# Redesigning a minibinder for a GIY-YIG nuclease family protein

The target is a GIY-YIG nuclease family protein from Pseudomonadota.

Target sequence: MVFLTSNDLIEDDTYNEDYEDYEDYEDYEDSVGKVYILKTGTFTSSGDEILKIGRTTQDIEKRINQLYTTGVPFQFEVYKVFEVNEHIELESALHKLLSKYRLNKSREFFTSKVLPHIEGIIDIHKNIQNSQ

Starting minibinder: SEEEEEDEEREELVEKLYDKLLEVILKYQELEKAAASSDESDEEIEELEEEIEEMMNELSAEANEALEKYEGDEDARVVYTVLTRLIIAFYRRR

In silico complex, binder last:
Amino acid sequence: MVFLTSNDLIEDDTYNEDYEDYEDYEDYEDSVGKVYILKTGTFTSSGDEILKIGRTTQDIEKRINQLYTTGVPFQFEVYKVFEVNEHIELESALHKLLSKYRLNKSREFFTSKVLPHIEGIIDIHKNIQNSQ
Amino acid sequence: SEEEEEDEEREELVEKLYDKLLEVILKYQELEKAAASSDESDEEIEELEEEIEEMMNELSAEANEALEKYEGDEDARVVYTVLTRLIIAFYRRR
């Protein structure tokens, strides 16, 4: 029988990052992960669907369940998932390049107007990975 | 305040760079579609290539200028990084 310590908590499954200091010039880690686009089921007043652009190393269904918290009216649905190297760098580039479509600078939600640009950015990212 | 005004100026410059980069990427996708089509002439492909090269050169100069003006700016660095990847992809497709 395996003992669990009193501090044996699975915190990374429930953690939502609200405050982080990003002023560091940290080395990019070469990690395989996912960049995903999720449909929120909500829309702007002009009728554009609101999308979430995020990253995870987890199974996408597990990530979606974690995102279904109080205050989220609908469980998110997968639009597309891209498995890539340097997924942290790619997500950051997507968030920055598409910032004019971002609904709120502190949140990772965008109007569906991002969709024409996403694959082009990802394809460029992947071309460098494949040429190594 | 002056600090707030400088932040707004930087953000406007970075947004301009982002828009130009998105335009170059869209043009590159247009080139890929034209190159994959057997109906496009060599002259049409060459015109697209020249247009993309001009756009990349102009954007590279603007991104470098932004990096010098706002030393170590992370947002301008992202433009340069993605543009460098695009330049490599563009010349490797030949």

All structures and outcomes here are computed predictions, and none comes from a binding experiment.

## Round 1: L22N and R85S

With L22N and R85S in the binder, the modelled interaction gets much weaker. L22, on helix 1, originally rests against target L98 and H117. R85, on helix 3, forms a salt bridge with target E89, hydrogen bonds to H125 and lies against I128. Smaller polar residues probably cannot replace these contacts, though the variant has no reliable pose to inspect. The starting design remains the parent.

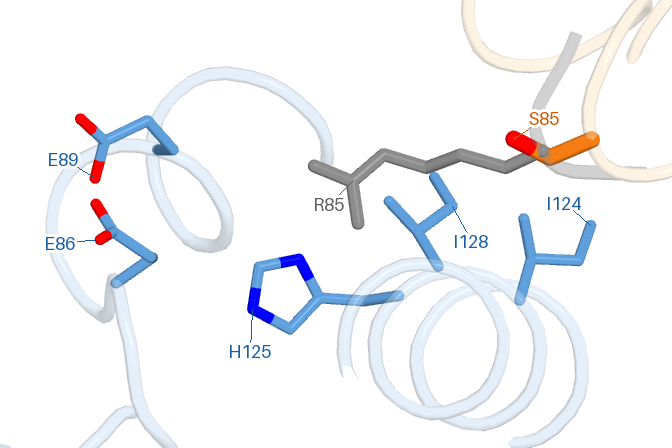
R85S near target E89, H125 and I128, with the old side chain in gray, the new one in orange and target residues in blue. These views use one predicted model apiece and draw its polar contacts as dashes; only those that persist from model to model count as bonds in the text.

## Round 2: R85K and L86I

R85K with L86I is predicted to bind far more weakly. Lysine keeps the contacts with target E89 and I128 but loses the hydrogen bond to H125. Isoleucine still meets target I124, while binder I25 loses touch with it. Either substitution could be responsible, and neither is kept.

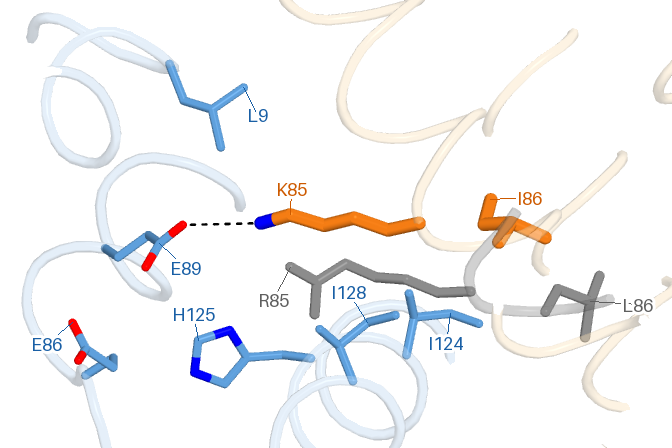
R85K and L86I with target E89, I124, H125 and I128.

## Round 3: D75P and L86F

Predicted affinity falls sharply with D75P and L86F, both in helix 3. Proline removes a salt bridge to target K96 and may distort the helix. The bulkier phenylalanine still touches target I124, but binder I88 comes away from target I128.

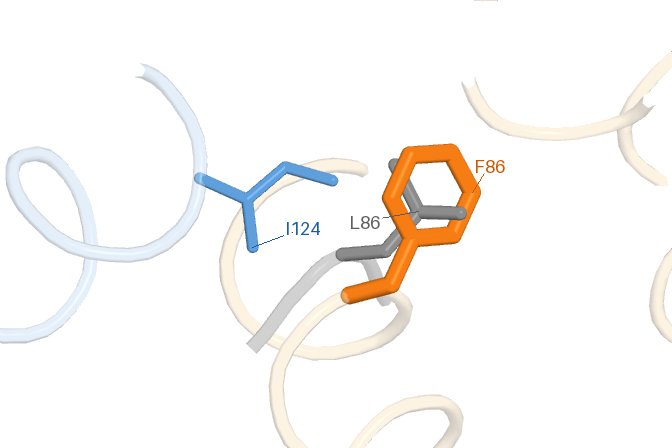
L86F beside target I124.

## Round 4: V78W and R85K

The pair V78W and R85K is predicted to bind more tightly. Like valine, tryptophan covers target A93, K96 and L97, and its ring NH adds a hydrogen bond to target E89. K85 holds only target I128.

The pose also shifts. Binder L22 trades target L98 for I121, binder Y28 reaches target I124, and binder E32 hydrogen bonds to target N127. Binder Y18 and D19 give up packing against target L97 and K100, respectively. R85K also appeared in round 2, so tryptophan is the likelier source of the gain, though it is not tested alone. This design becomes the parent.

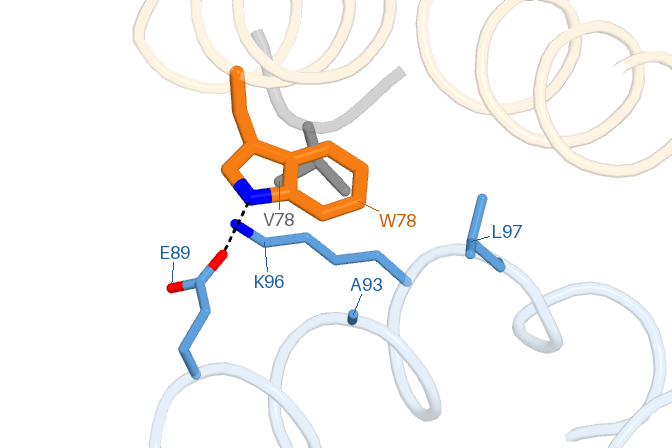
V78W with target E89, A93, K96 and L97.

## Round 5: E32M and K85F

E32M and K85F are expected to hurt badly. Methionine drops the helix 1 hydrogen bond to target N127 and finds no lasting partner. Phenylalanine meets target I128 just as lysine does, so the added hydrophobicity appears to buy little.

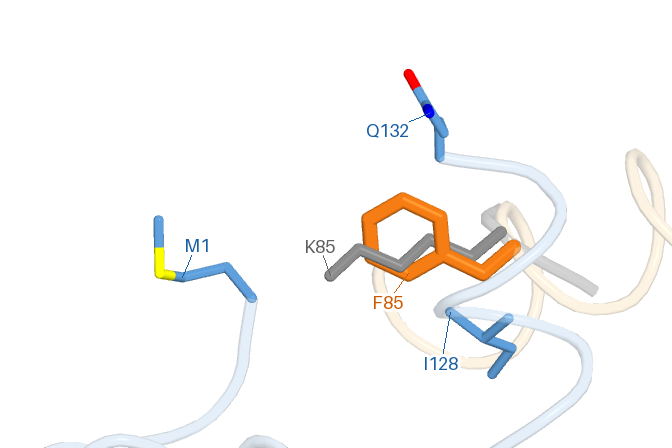
K85F near target I128 and Q132.

## Round 6: Y18W and W78D

Combining Y18W with W78D makes the modelled interaction much weaker. W18 adds target L97 to its contact with K96, and salt bridges form from binder D78 to target K96 and from binder K85 to target E89. But position 78 no longer covers target A93 and L97 or hydrogen bonds to E89. The new charge pairs seem a poor substitute for that ring.

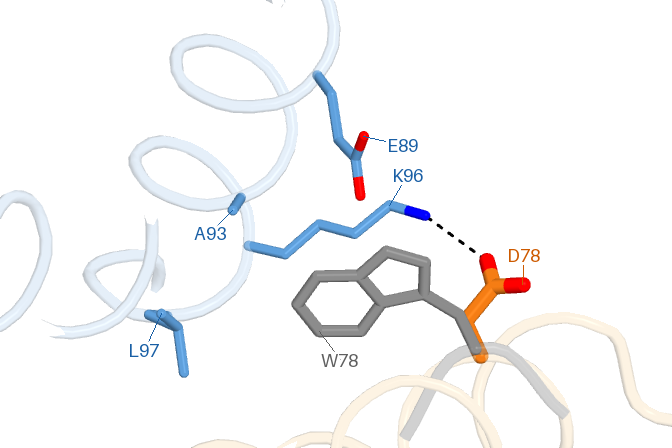
W78D with target E89, A93, K96 and L97.

## Round 7: Y18E and K85A

Y18E plus K85A brings a large fall in predicted affinity. Tyrosine lies against target K96, whereas glutamate only grazes K96 and L97 despite its complementary charge. Alanine still touches target I128, and binder D75 pairs with target K96. Thinner packing at either substituted position could explain the loss.

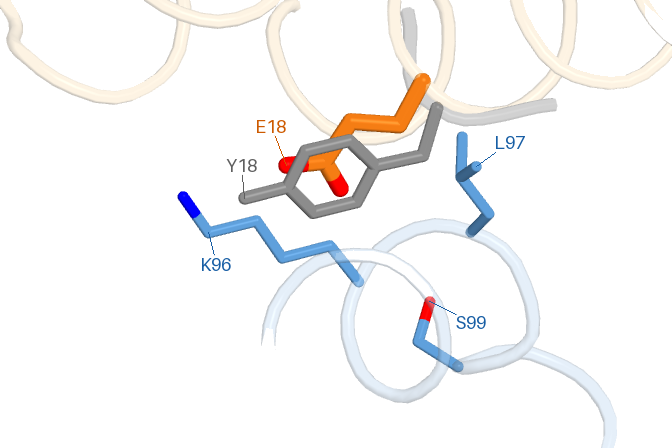
Y18E near target K96, L97 and S99.

## Round 8: Y18K and E32K

The Y18K and E32K variant is predicted to bind more weakly. K18 stays against target K96 and hydrogen bonds to its backbone. K32 exchanges the hydrogen bond to target N127 for a salt bridge with D123. Binder L22 and I25 also pick up target L97 and G120, respectively, so the contacts offer no clear reason for the decline.

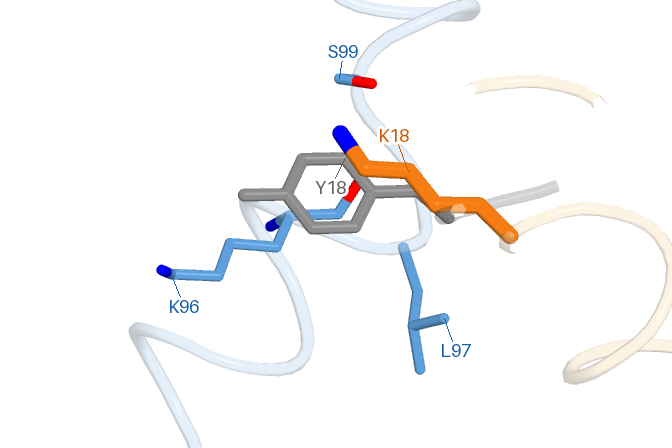
Y18K near target K96, L97 and S99.

## Round 9: E15Q and N57K

With E15Q and N57K, predicted affinity rises. Glutamine keeps the glutamate's hydrogen bond from helix 1 to target S99. Position 57, on helix 2, has no persistent contact before or after. Both substitutions make the acidic binder less negative, which may suit a target that is also acidic overall, but the contacts do not explain the gain. Both pass into the new parent.

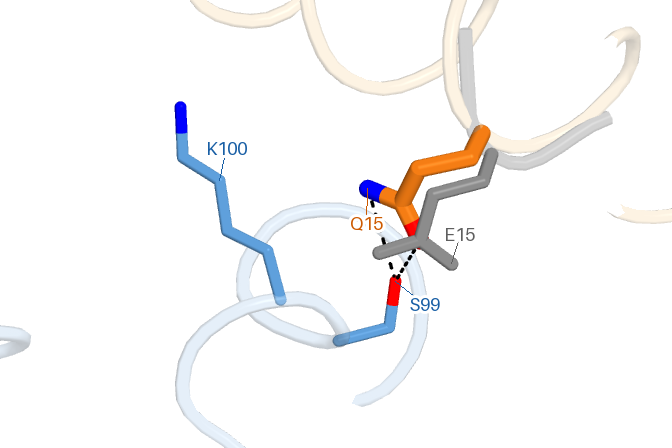
E15Q beside target S99 and K100.

## Round 10: L22W and Y28L

L22W and Y28L leave the modelled interaction far weaker. In the parent, L22 sits against target H117 and I121, and Y28 against target I124. Tryptophan may be too large for its site, or leucine too short for its own, but the pose is too uncertain to tell.

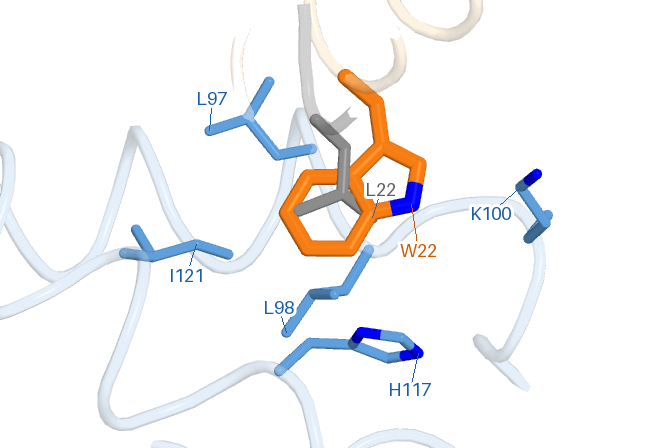
L22W among target L97, L98, K100, H117 and I121.

## Round 11: Y18K and S60V

Y18K, now with S60V, leaves predicted affinity about the same, and the parent stays. Lysine preserves the packing on target K96, while position 60 on helix 2 makes no steady contact either way. Binder D75 gains a salt bridge to target K96 as binder E11 loses one to target K105. Lysine thus looks tolerable at 18, which casts suspicion on E32K in round 8, although the parents differ.

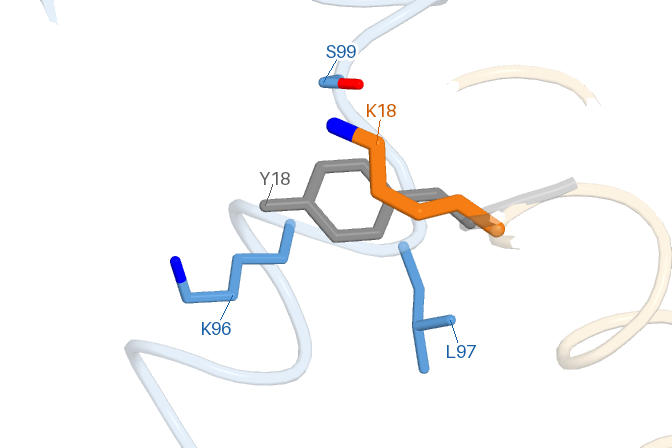
Y18K with target K96, L97 and S99.

## Round 12: E11S and L22F

E11S together with L22F is expected to hurt. Serine reduces the helix 1 salt bridge with target K105 to a hydrogen bond. Phenylalanine adds target L97, L98 and K100 to leucine's contacts, but binder D19 loses its salt bridge to target K100 and binder L26 leaves target H117. The ring may gain its contacts at its neighbors' expense.

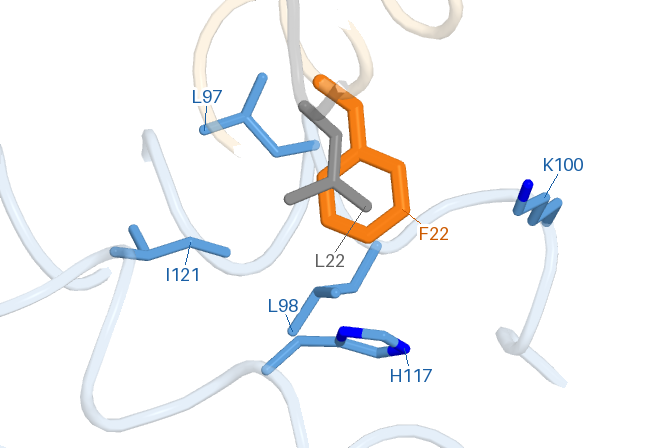
L22F among target L97, L98, K100, H117 and I121.

## Round 13: Y18Q and R92Q

Predicted affinity falls with Y18Q and R92Q. Q18 still lies against target K96. Near the end of helix 3, arginine hydrogen bonds to the backbone of target S131, which the shorter glutamine hardly reaches. That loss may contribute, as may the broken salt bridge between binder D19 and target K100.

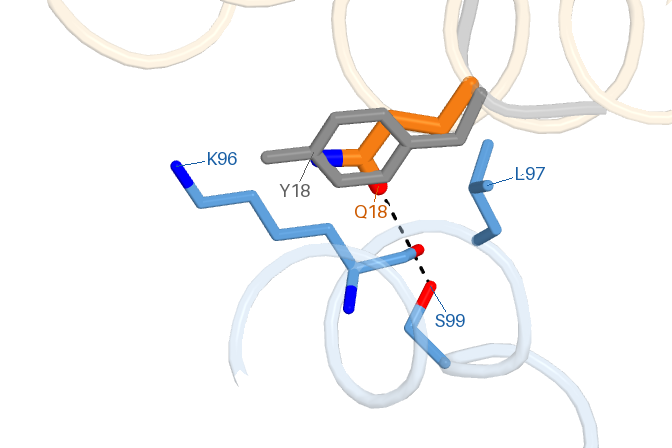
Y18Q near target K96, L97 and S99.

## Round 14: L22M and L26V

After L22M and L26V, the modelled interaction is essentially unchanged, so neither is adopted. Flexible methionine keeps target H117 and I121 and adds L97, while the shorter valine falls away from H117. Binder I25 swaps target L97 for G120. The gains and losses may simply cancel.

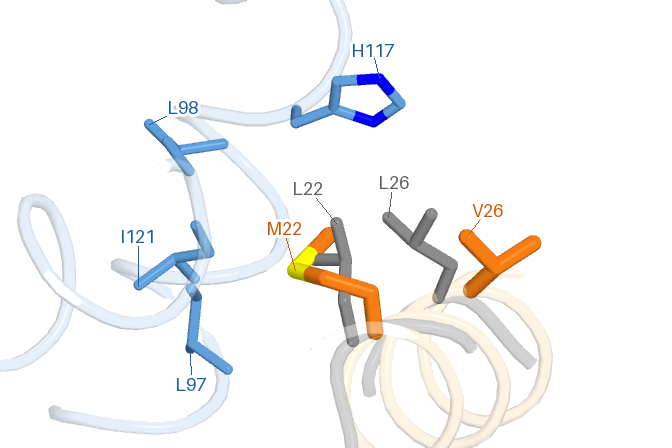
L22M and L26V with target L97, L98, H117 and I121.

## Round 15: L22K and I25F

A binder carrying L22K and I25F is predicted to bind much more weakly. K22 keeps target H117 but loses I121 and brings a positive charge close to target K100. F25 adds target I121 to isoleucine's contacts with L97 and I124. Binder Q29 and L86 gain contacts, but binder W78 loses its hydrogen bond to target E89. Charge repulsion and crowding are both plausible causes.

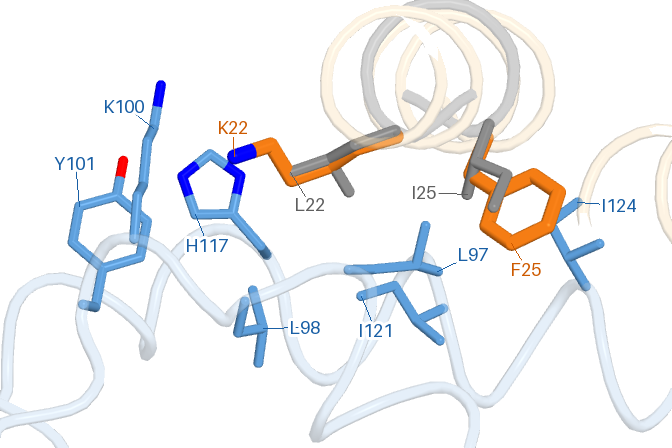
L22K and I25F with target L97, K100, H117, I121 and I124.

## Round 16: I25V and L86V

I25V and L86V are expected to help. V25 gives up target L97, keeps I124 and gains G120 and I121. V86 stays on target I124, and binder D19 loses its salt bridge to target K100. Glycine has no side chain, so smaller residues may let the binder settle closer to the target helix around G120. Both valines join the parent.

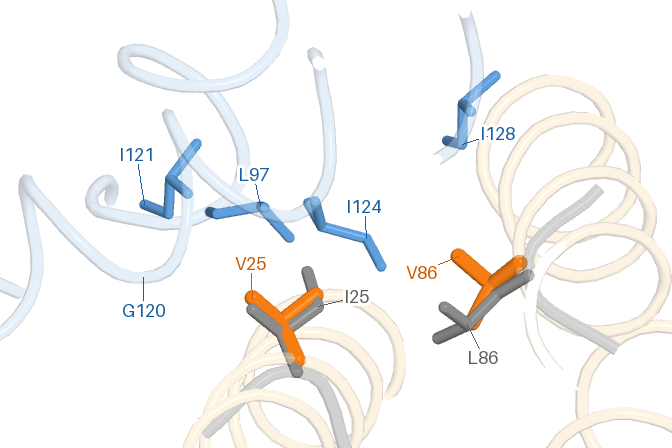
I25V and L86V with target L97, G120, I121, I124 and I128.

## Round 17: Y18S and V86L

With Y18S and V86L, predicted affinity drops steeply. Serine only brushes target K96 and L97, giving up tyrosine's packing. The restored leucine still meets target I124, but binder V25 lifts off target G120, and binder E32 is no longer near the like-charged target D123. Lost packing at 18, extra bulk at 86 or both may be responsible.

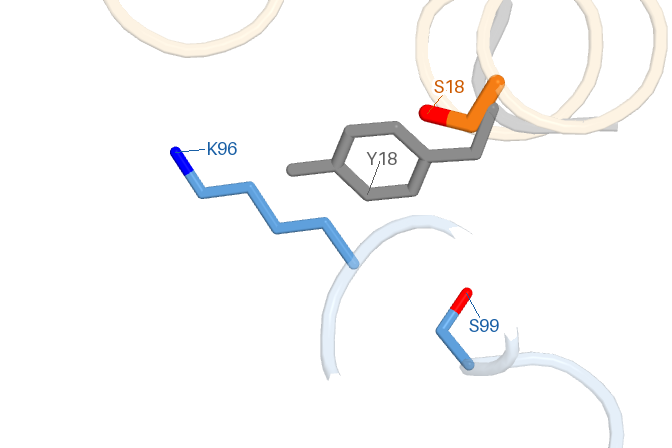
Y18S near target K96 and S99.

## The final design

The round 16 design is the best overall, carrying E15Q, I25V, N57K, V78W, R85K and L86V. It is predicted to bind far more tightly than the start, with a confidently modelled interface.

Final sequence: SEEEEEDEEREELVQKLYDKLLEVVLKYQELEKAAASSDESDEEIEELEEEIEEMMKELSAEANEALEKYEGDEDARWVYTVLTKVIIAFYRRR

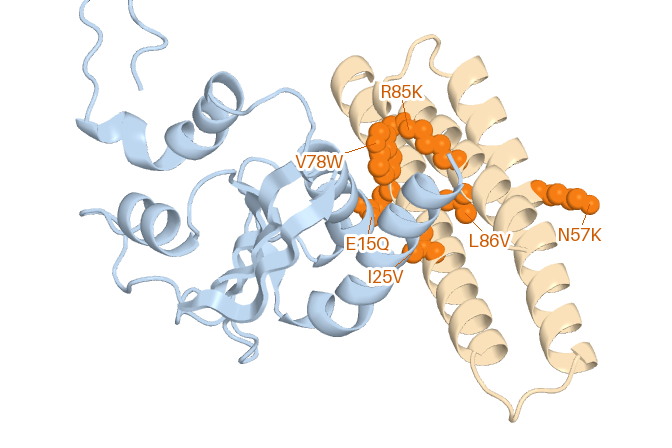
The final complex, with the target in pale blue, the binder in pale orange and side chains that differ from the start as orange spheres.

## What this target wants

The predictions favor binder helices 1 and 3 covering a largely hydrophobic target surface formed by A93, L97, G120, I121, I124 and I128. Since substitutions come in pairs, preferences at single positions are inferences.

At binder position 78, they favor tryptophan, which combines broad packing with a hydrogen bond to target E89. Position 22 suits a medium hydrophobic residue, leucine or perhaps methionine, and positions 25 and 86 do best as a pair of valines around target I124. Position 18 seems to need enough nonpolar length to lie along target K96, as tyrosine or lysine provides.

Around this core, the favored design has binder Y28 on target I124 and binder K85 on target I128. Its polar links run from binder E11, Q15, E32 and R92 to target K105, S99, N127 and S131, respectively.

The predictions argue against aromatic or polar residues at 22, phenylalanine at 25 or 86, serine or glutamate at 18, and proline at 75. They also disfavor trading the ring at 78 for a salt bridge.